Client: The target is the KH-like domain of the GTPase Der from Brucella suis biovar 1: RRISTGRLNRWLEGVIAHQPPPAVSGRRLKVKYMTQVKTRPPGFVVSCSRPDAMPQSYVRYLINGLRETFDMPGVPIRLSLRTSD

The starting design is a 74-residue minibinder: MSKEEREFLKFVVDAYVEDLMSGEASPEEVFEVVLELVDVFKGRGDRRFARKVFREILKEYRRKLREELRRRGQ

Predicted structure:
């Protein structure tokens, strides 16, 4: 029951284009790609430049968007942010 | 290997070693996801790079497993 990586990343591109993360300390947060690492409960990992700086409200925005787009009402979703630097 | 490829490799290794440690995914499932993620990253298929990424995942998985067994042997 894993969401395809292609669908996830096309969705992510659209979300970022519509509402990019706010700049923090004068620098934009870069969100690169994501993947699903768990299915029970659904767990996702997102590559970004500054995980520590991402506002919690933006994380909730991503989780809500996942829930809506992929039809997971009421499903606990875990989303982790990581840097690859 | 490019800087972008090293960053991608680190991200994928960190993401999937824990999946293997937990038993959440089989090696076959991890390889299939790695193939897909490489398609996203490169914009094209690259099985050679996908195999390289997969080998690094297994290498790190074995390293962490050895560390865990050593810790328990204390």
């Amino acid at each position: 029951r894993r969401i395809s990586t292609g669908r996830l990343n096309r969705w992510l591109e659209g979300v970022i284009a519509h509402q990019p993360p706010p700049a923090v300390s004068g620098r934009r947060l870069k969100v690169k790609y994501m993947t699903q690492v768990k299915t029970r409960p659904p767990g996702f990992v997102v590559s970004c430049s500054r995980p520590d700086a991402m506002p919690q409200s933006y994380v909730r925005y991503l989780i809500n968007g996942l829930r809506e787009t992929f039809d997971m009402p009421g499903v606990p979703i875990r989303l982790s942010l990581r840097t690859s630097d | 290997m490019s800087k972008e490829e090293r960053e991608f490799l680190k991200f994928v290794v960190d993401a999937y070693v824990e999946d293997l440690m937990s038993g959440e995914a089989s090696p076959e499932e991890v390889f299939e996801v790695v193939l897909e993620l490489v398609d996203v990253f490169k914009g094209r298929g690259d099985r050679r790079f996908a195999r390289k990424v997969f080998r690094e995942i297994l290498k790190e998985y074995r390293r962490k497993l050895r560390e865990e067994l050593r810790r328990r042997g204390q």

How does it sit on the target?

Consultant: Every structure and binding outcome here is computed, not measured. The binder's first helix lies across the target's strands. Binder F11 rests on target Y33, T35 and V45 through S47, while binder Y16 hydrogen-bonds to target T35 and the backbone of Q36. Binder E7 and E18 form salt bridges with target K32 and R82, respectively. From the second helix, binder V33 meets target R2, binder E36 and L37 meet target T5, and binder V40 meets target N9. This design is our first reference.

Client: Would A to F at position 25 of the binder be a gain or a loss for binding?

Consultant: A predicted gain. In the loop between these helices, alanine only grazes target R2. Phenylalanine lies against target R2, V37 and T39, so the large ring probably covers surface that a methyl group leaves open. Salt bridges also appear from binder E24 to target K38 and binder E36 to target R2. This mutant becomes the reference.

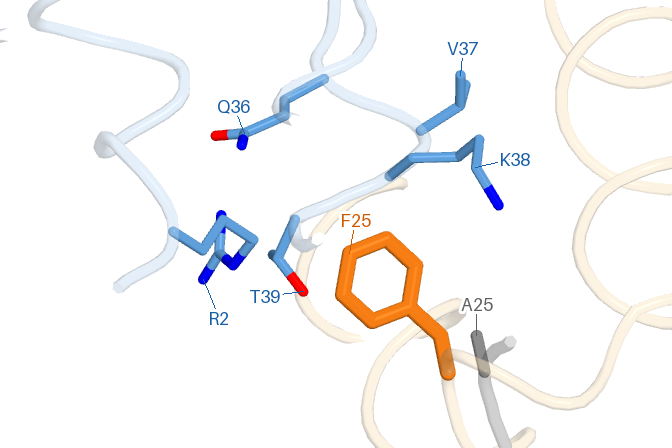
A to F at position 25 beside target R2, V37 and T39, with the old side chain gray, the new one orange and target residues blue. Here and below, any dashes link polar atoms that lie close in one sampled model; the text follows the consensus of the predictions, so the two can differ.

Client: Is the mutant with Y to L at position 16 affinity-enhancing, affinity-reducing or neutral?

Consultant: Affinity-reducing, as modelled. On the first helix, tyrosine rests on target T35 and V37 and hydrogen-bonds to T35 and the Q36 backbone. Leucine, shorter and without a hydroxyl, hardly reaches this strand, which plausibly leaves its polar groups short of a partner. Target R2 also trades its salt bridge with binder E36 for one with D19. The reference keeps Y16.

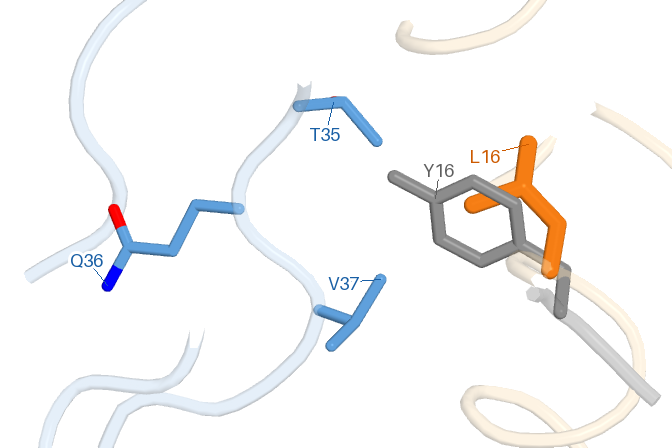
Y to L at position 16, with target T35, Q36 and V37.

Client: Take A to K at position 15 with F to D at position 25. Is the effect enhancing, neutral or detrimental?

Consultant: Severely detrimental to predicted affinity. Binder A15, on the first helix, sits against target V45, and binder F25 covers target R2, V37 and T39. The mutant cannot be placed reliably. Charges may be costly in these packed spots, but the two mutations cannot be judged separately. Neither is kept.

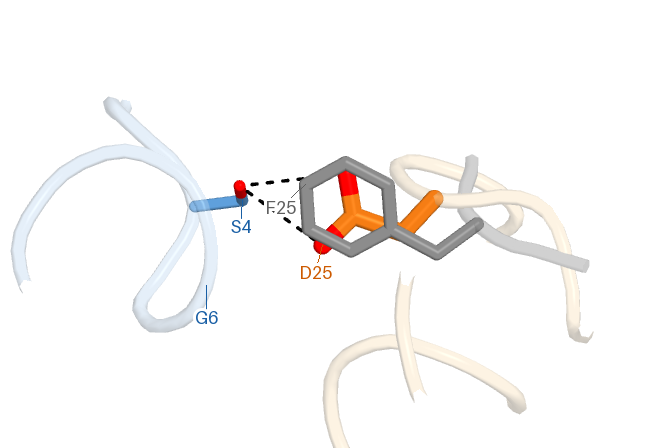
F to D at position 25, with the old binder laid onto the new pose and target S4 and G6 drawn.

Client: How would you characterise binding after V to S at position 40?

Consultant: Greatly impaired, in the prediction. This second-helix valine leans on target N9, and with serine no dependable binding arrangement emerges. Serine is smaller and polar, so lost nonpolar packing is a reasonable guess, although that modest contact hardly explains so large a drop. V40 stays.

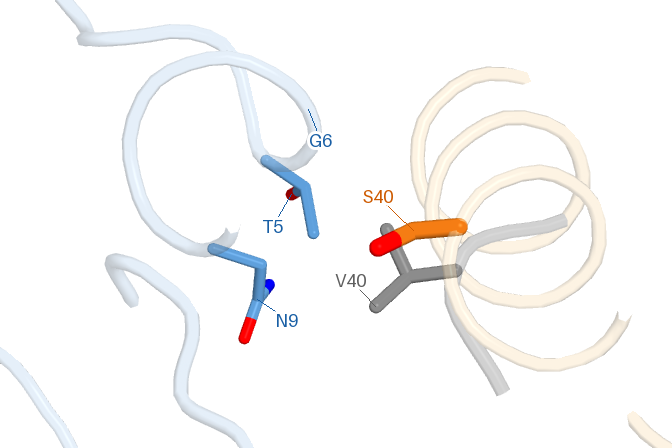
V to S at position 40, with target T5, G6 and N9.

Client: Would K to S at position 10 plus F to T at position 11 be a gain or a loss?

Consultant: A large predicted loss. On the first helix, K10 touches target S84 and D85, while F11 nestles among target Y33, V45, V46, S47 and R82. The mutant has no trustworthy placement. Threonine seems too small to replace the ring, but the change at position 10 may contribute. The reference stands.

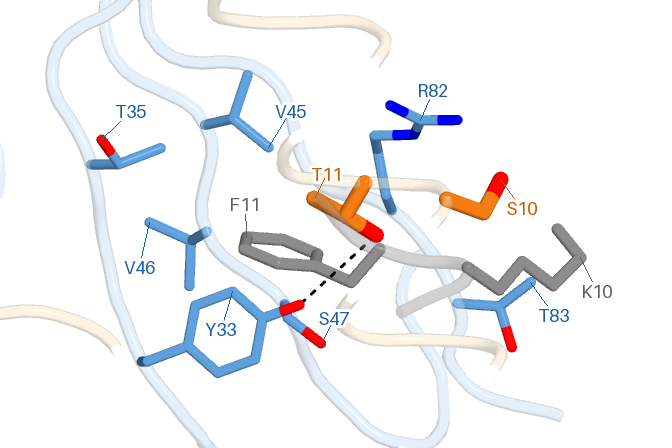
F to T at position 11 and K to S at position 10, with target Y33, V45, S47 and R82.

Client: How would you classify the mutant with F to S at position 25?

Consultant: It is predicted to be affinity-reducing. The ring's packing against target R2, V37 and T39 disappears, and serine finds no lasting partner. Target K38 gains a hydrogen bond from binder S22 but loses its packing and salt bridge with binder E24. In this reference, the ring appears to help seat the loop, and it stays.

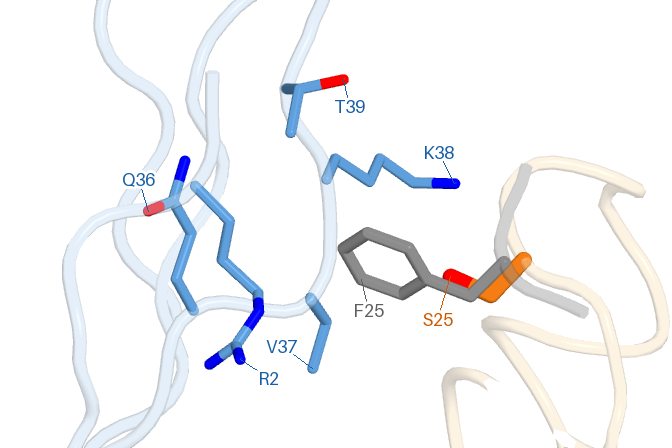
F to S at position 25, with target R2, V37, K38 and T39.

Client: Is K to T at position 10 enhancing, neutral or detrimental?

Consultant: Neutral for computed affinity. Lysine reaches target S84 and D85, while threonine keeps only S84. Binder E18 and E24 lose their salt bridges, but binder F11 picks up target S84 and binder V40 picks up target T5. The long, charged side chain looks dispensable here. With no clear advantage, the mutation is not carried forward.

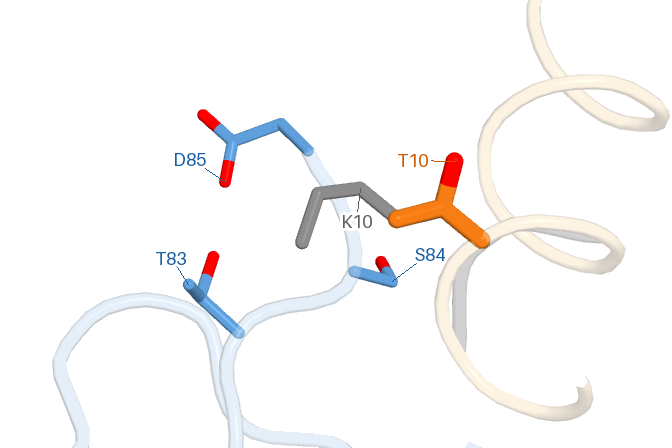
K to T at position 10, with target T83, S84 and D85.

Client: Characterise the outcome of F to S at position 25 together with V to I at position 40.

Consultant: Binding is expected to be greatly impaired. The reference has F25 on target R2, V37 and T39, and V40 on target N9; the mutant's placement is too uncertain to read contacts from. The drop exceeds that with serine alone, suggesting that isoleucine's extra bulk is unhelpful in this setting. Both mutations are dropped.

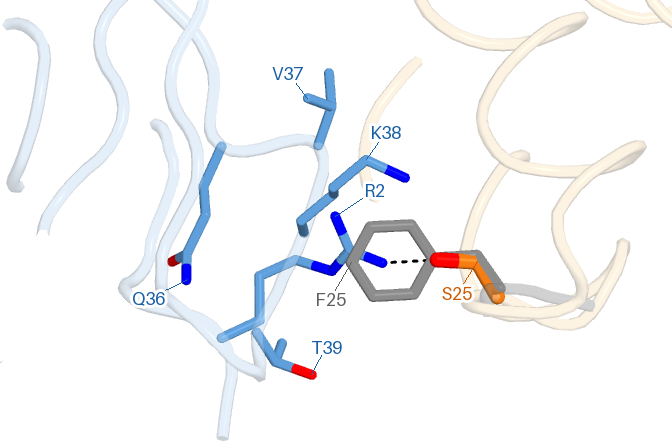
F to S at position 25, with target R2 and Q36 through T39.

Client: Would V to H at position 33 be a gain or a loss?

Consultant: Neither one, by prediction. Histidine retains valine's packing against target R2 and adds a hydrogen bond to it. Meanwhile, binder Y16 loses its hold on target V37 and the Q36 backbone, so the changes may cancel. The reference keeps V33.

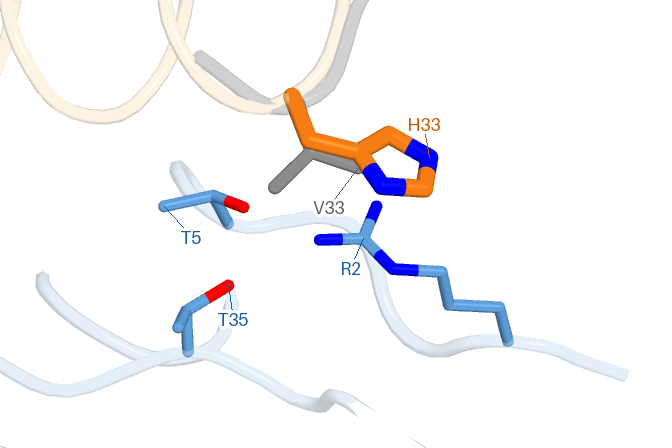
V to H at position 33, with target R2, T5 and T35.

Client: Classify the mutant with D to S at position 19 and V to I at position 33.

Consultant: Strongly affinity-enhancing, as modelled. On the first helix, aspartate rests against target V37, whereas serine hydrogen-bonds to that residue's backbone. Isoleucine meets target R2 as valine does, and binder V40 gains contact with target T5. A small neutral side chain may suit the strand better, and isoleucine may fill more space, but neither can take the credit alone. This is the new reference, carrying S19, F25 and I33.

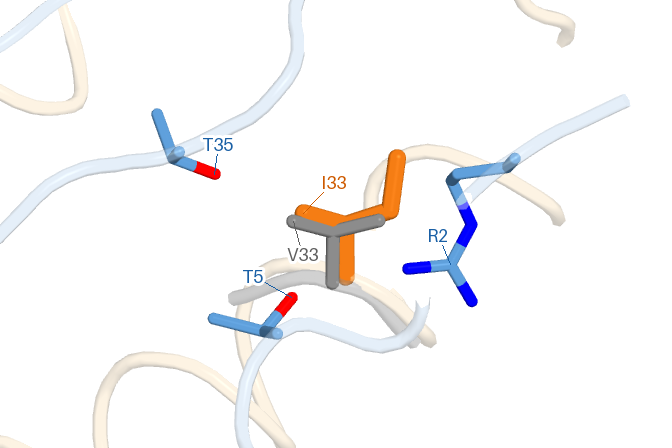
V to I at position 33, with target R2, T5 and T35.

Client: On this reference, is F to S at position 25 enhancing, neutral or detrimental?

Consultant: Neutral for predicted affinity. Serine again gives up the packing on target R2, V37 and T39 without a stable replacement. Hydrogen bonds from binder S19 to target V37 and binder E24 to target T39 also go, while binder F11 gains target T35. The contacts do not explain this tolerance; perhaps the updated helices depend less on the loop. F25 is retained.

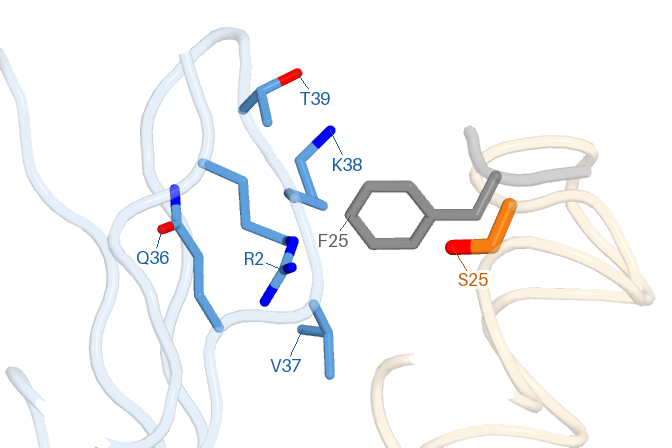
F to S at position 25, beside target R2, V37 and T39.

Client: What is the binding outcome of S to V at position 19?

Consultant: Essentially unchanged binding is predicted. Valine replaces the hydrogen bond to the target V37 backbone with packing on the same residue. Binder F41 gains target Y33, while binder D14 loses its backbone hydrogen bond to target R82. Serine's own bond therefore seems inessential, though S19 stays in the reference.

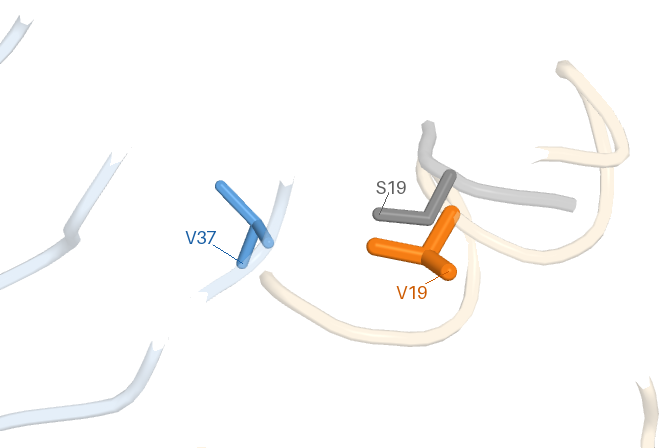
S to V at position 19, with target V37.

Client: Would Y to L at position 16 with I to Q at position 33 be a gain or a loss?

Consultant: A slight predicted gain. Leucine only brushes target T35, giving up tyrosine's hydrogen bonds to T35 and the Q36 backbone. Glutamine, replacing an isoleucine that lies against target R2, bonds to those very partners. It plausibly takes over tyrosine's job from the other helix, which would explain why leucine alone does poorly on the earlier reference.

Binder F25 also spreads onto target Q36 and K38, while binder S19 loses its hydrogen bond and E36 its salt bridge. Both mutations enter the reference.

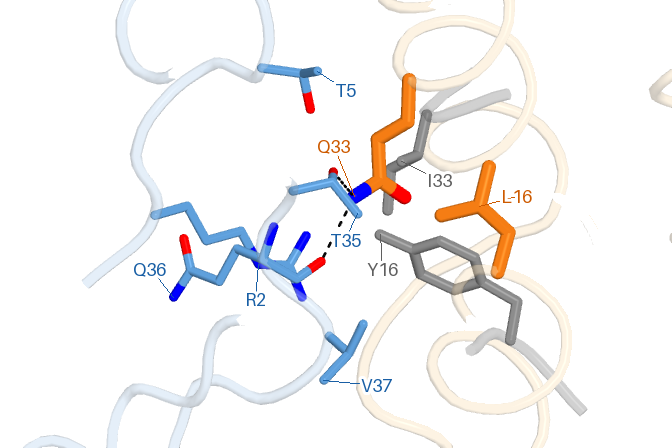
I to Q at position 33 and Y to L at position 16, with target R2, T35, Q36 and V37.

Client: How do you classify the mutant with F to V at position 11 and F to L at position 25?

Consultant: Strongly affinity-reducing, in the prediction. Of the broad target patch under F11, valine keeps only R82. Of the patch under F25, leucine keeps only V37. The binder shifts, bringing its K3, E4 and E5 onto the target and losing the E18 salt bridge to target R82. Both replacements are hydrophobic, so ring size and shape probably matter, though each mutation's share is unknown. Neither is kept.

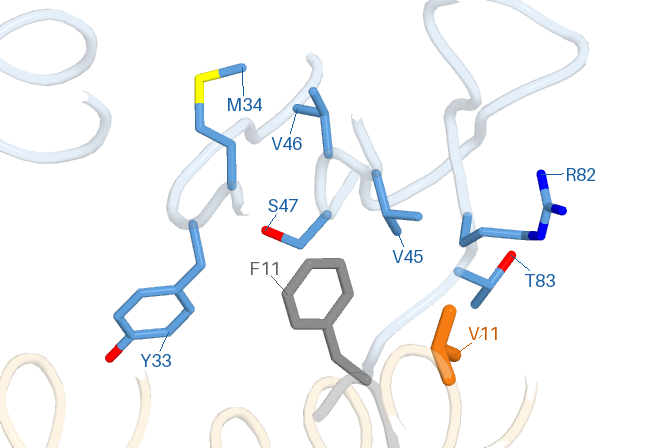
F to V at position 11, with target Y33, M34, V45 and R82.

Client: On the present reference, is F to S at position 25 with V to I at position 40 enhancing, neutral or detrimental?

Consultant: Detrimental to computed affinity. Serine hydrogen-bonds to target R2 but lacks the ring's coverage of target Q36 through T39. Isoleucine touches target N9 and Y33 just as valine does. Binder S19 and E24 regain bonds to target V37 and K38, respectively, while binder E29 loses its salt bridge to target R2. The pair costs less than before, suggesting that the surrounding sequence matters, but the reference stands.

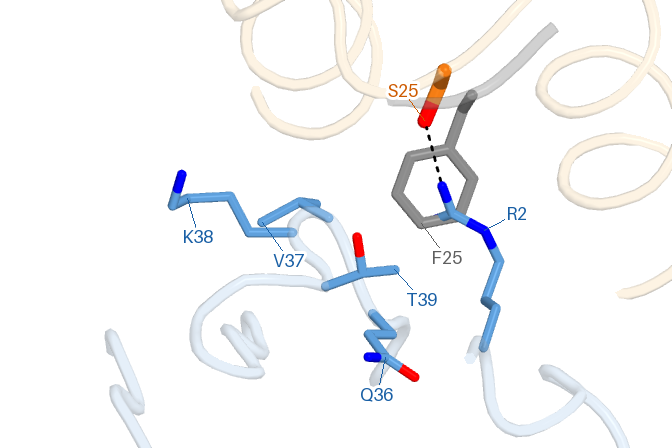
F to S at position 25, alongside target R2 and Q36 through T39.

Client: Which design comes out best overall?

Consultant: The one with Y to L at position 16, D to S at position 19, A to F at position 25 and V to Q at position 33. Its interface is confidently modelled, and its predicted binding is far better than the starting design's. Its sequence is: MSKEEREFLKFVVDALVESLMSGEFSPEEVFEQVLELVDVFKGRGDRRFARKVFREILKEYRRKLREELRRRGQ

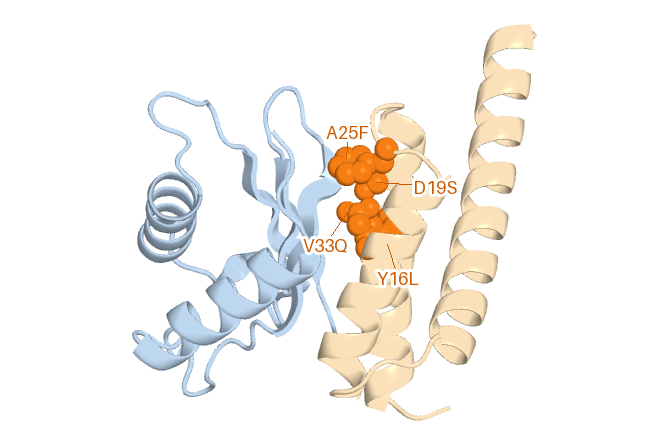
The whole final complex, with the target pale blue, the binder pale orange and the side chains that differ from the start as orange spheres.

Client: What does this target want from a binder?

Consultant: The predictions favor aromatic rings at binder position 11, over target Y33, M34, V45 through S47 and R82, and at position 25, over target R2 and Q36 through T39. The evidence for F11 comes only from paired mutations, and the need for F25 varies with the surrounding sequence.

They also favor a hydrogen-bonding partner for the target strand at T35 and Q36, supplied by binder Y16 or Q33, and a compact nonpolar valine at position 40 against target N9. Small uncharged serine and valine serve about equally at position 19. Around these, binder E36 and L37 cover target T5, and binder E18 and E29 pair with target R2's neighbour across the site, R82, and with R2 itself, respectively.

The predictions argue against shrinking both rings, placing charges at positions 15 and 25 together, putting serine at position 40, or removing Y16 with nothing to take over its hydrogen bonds.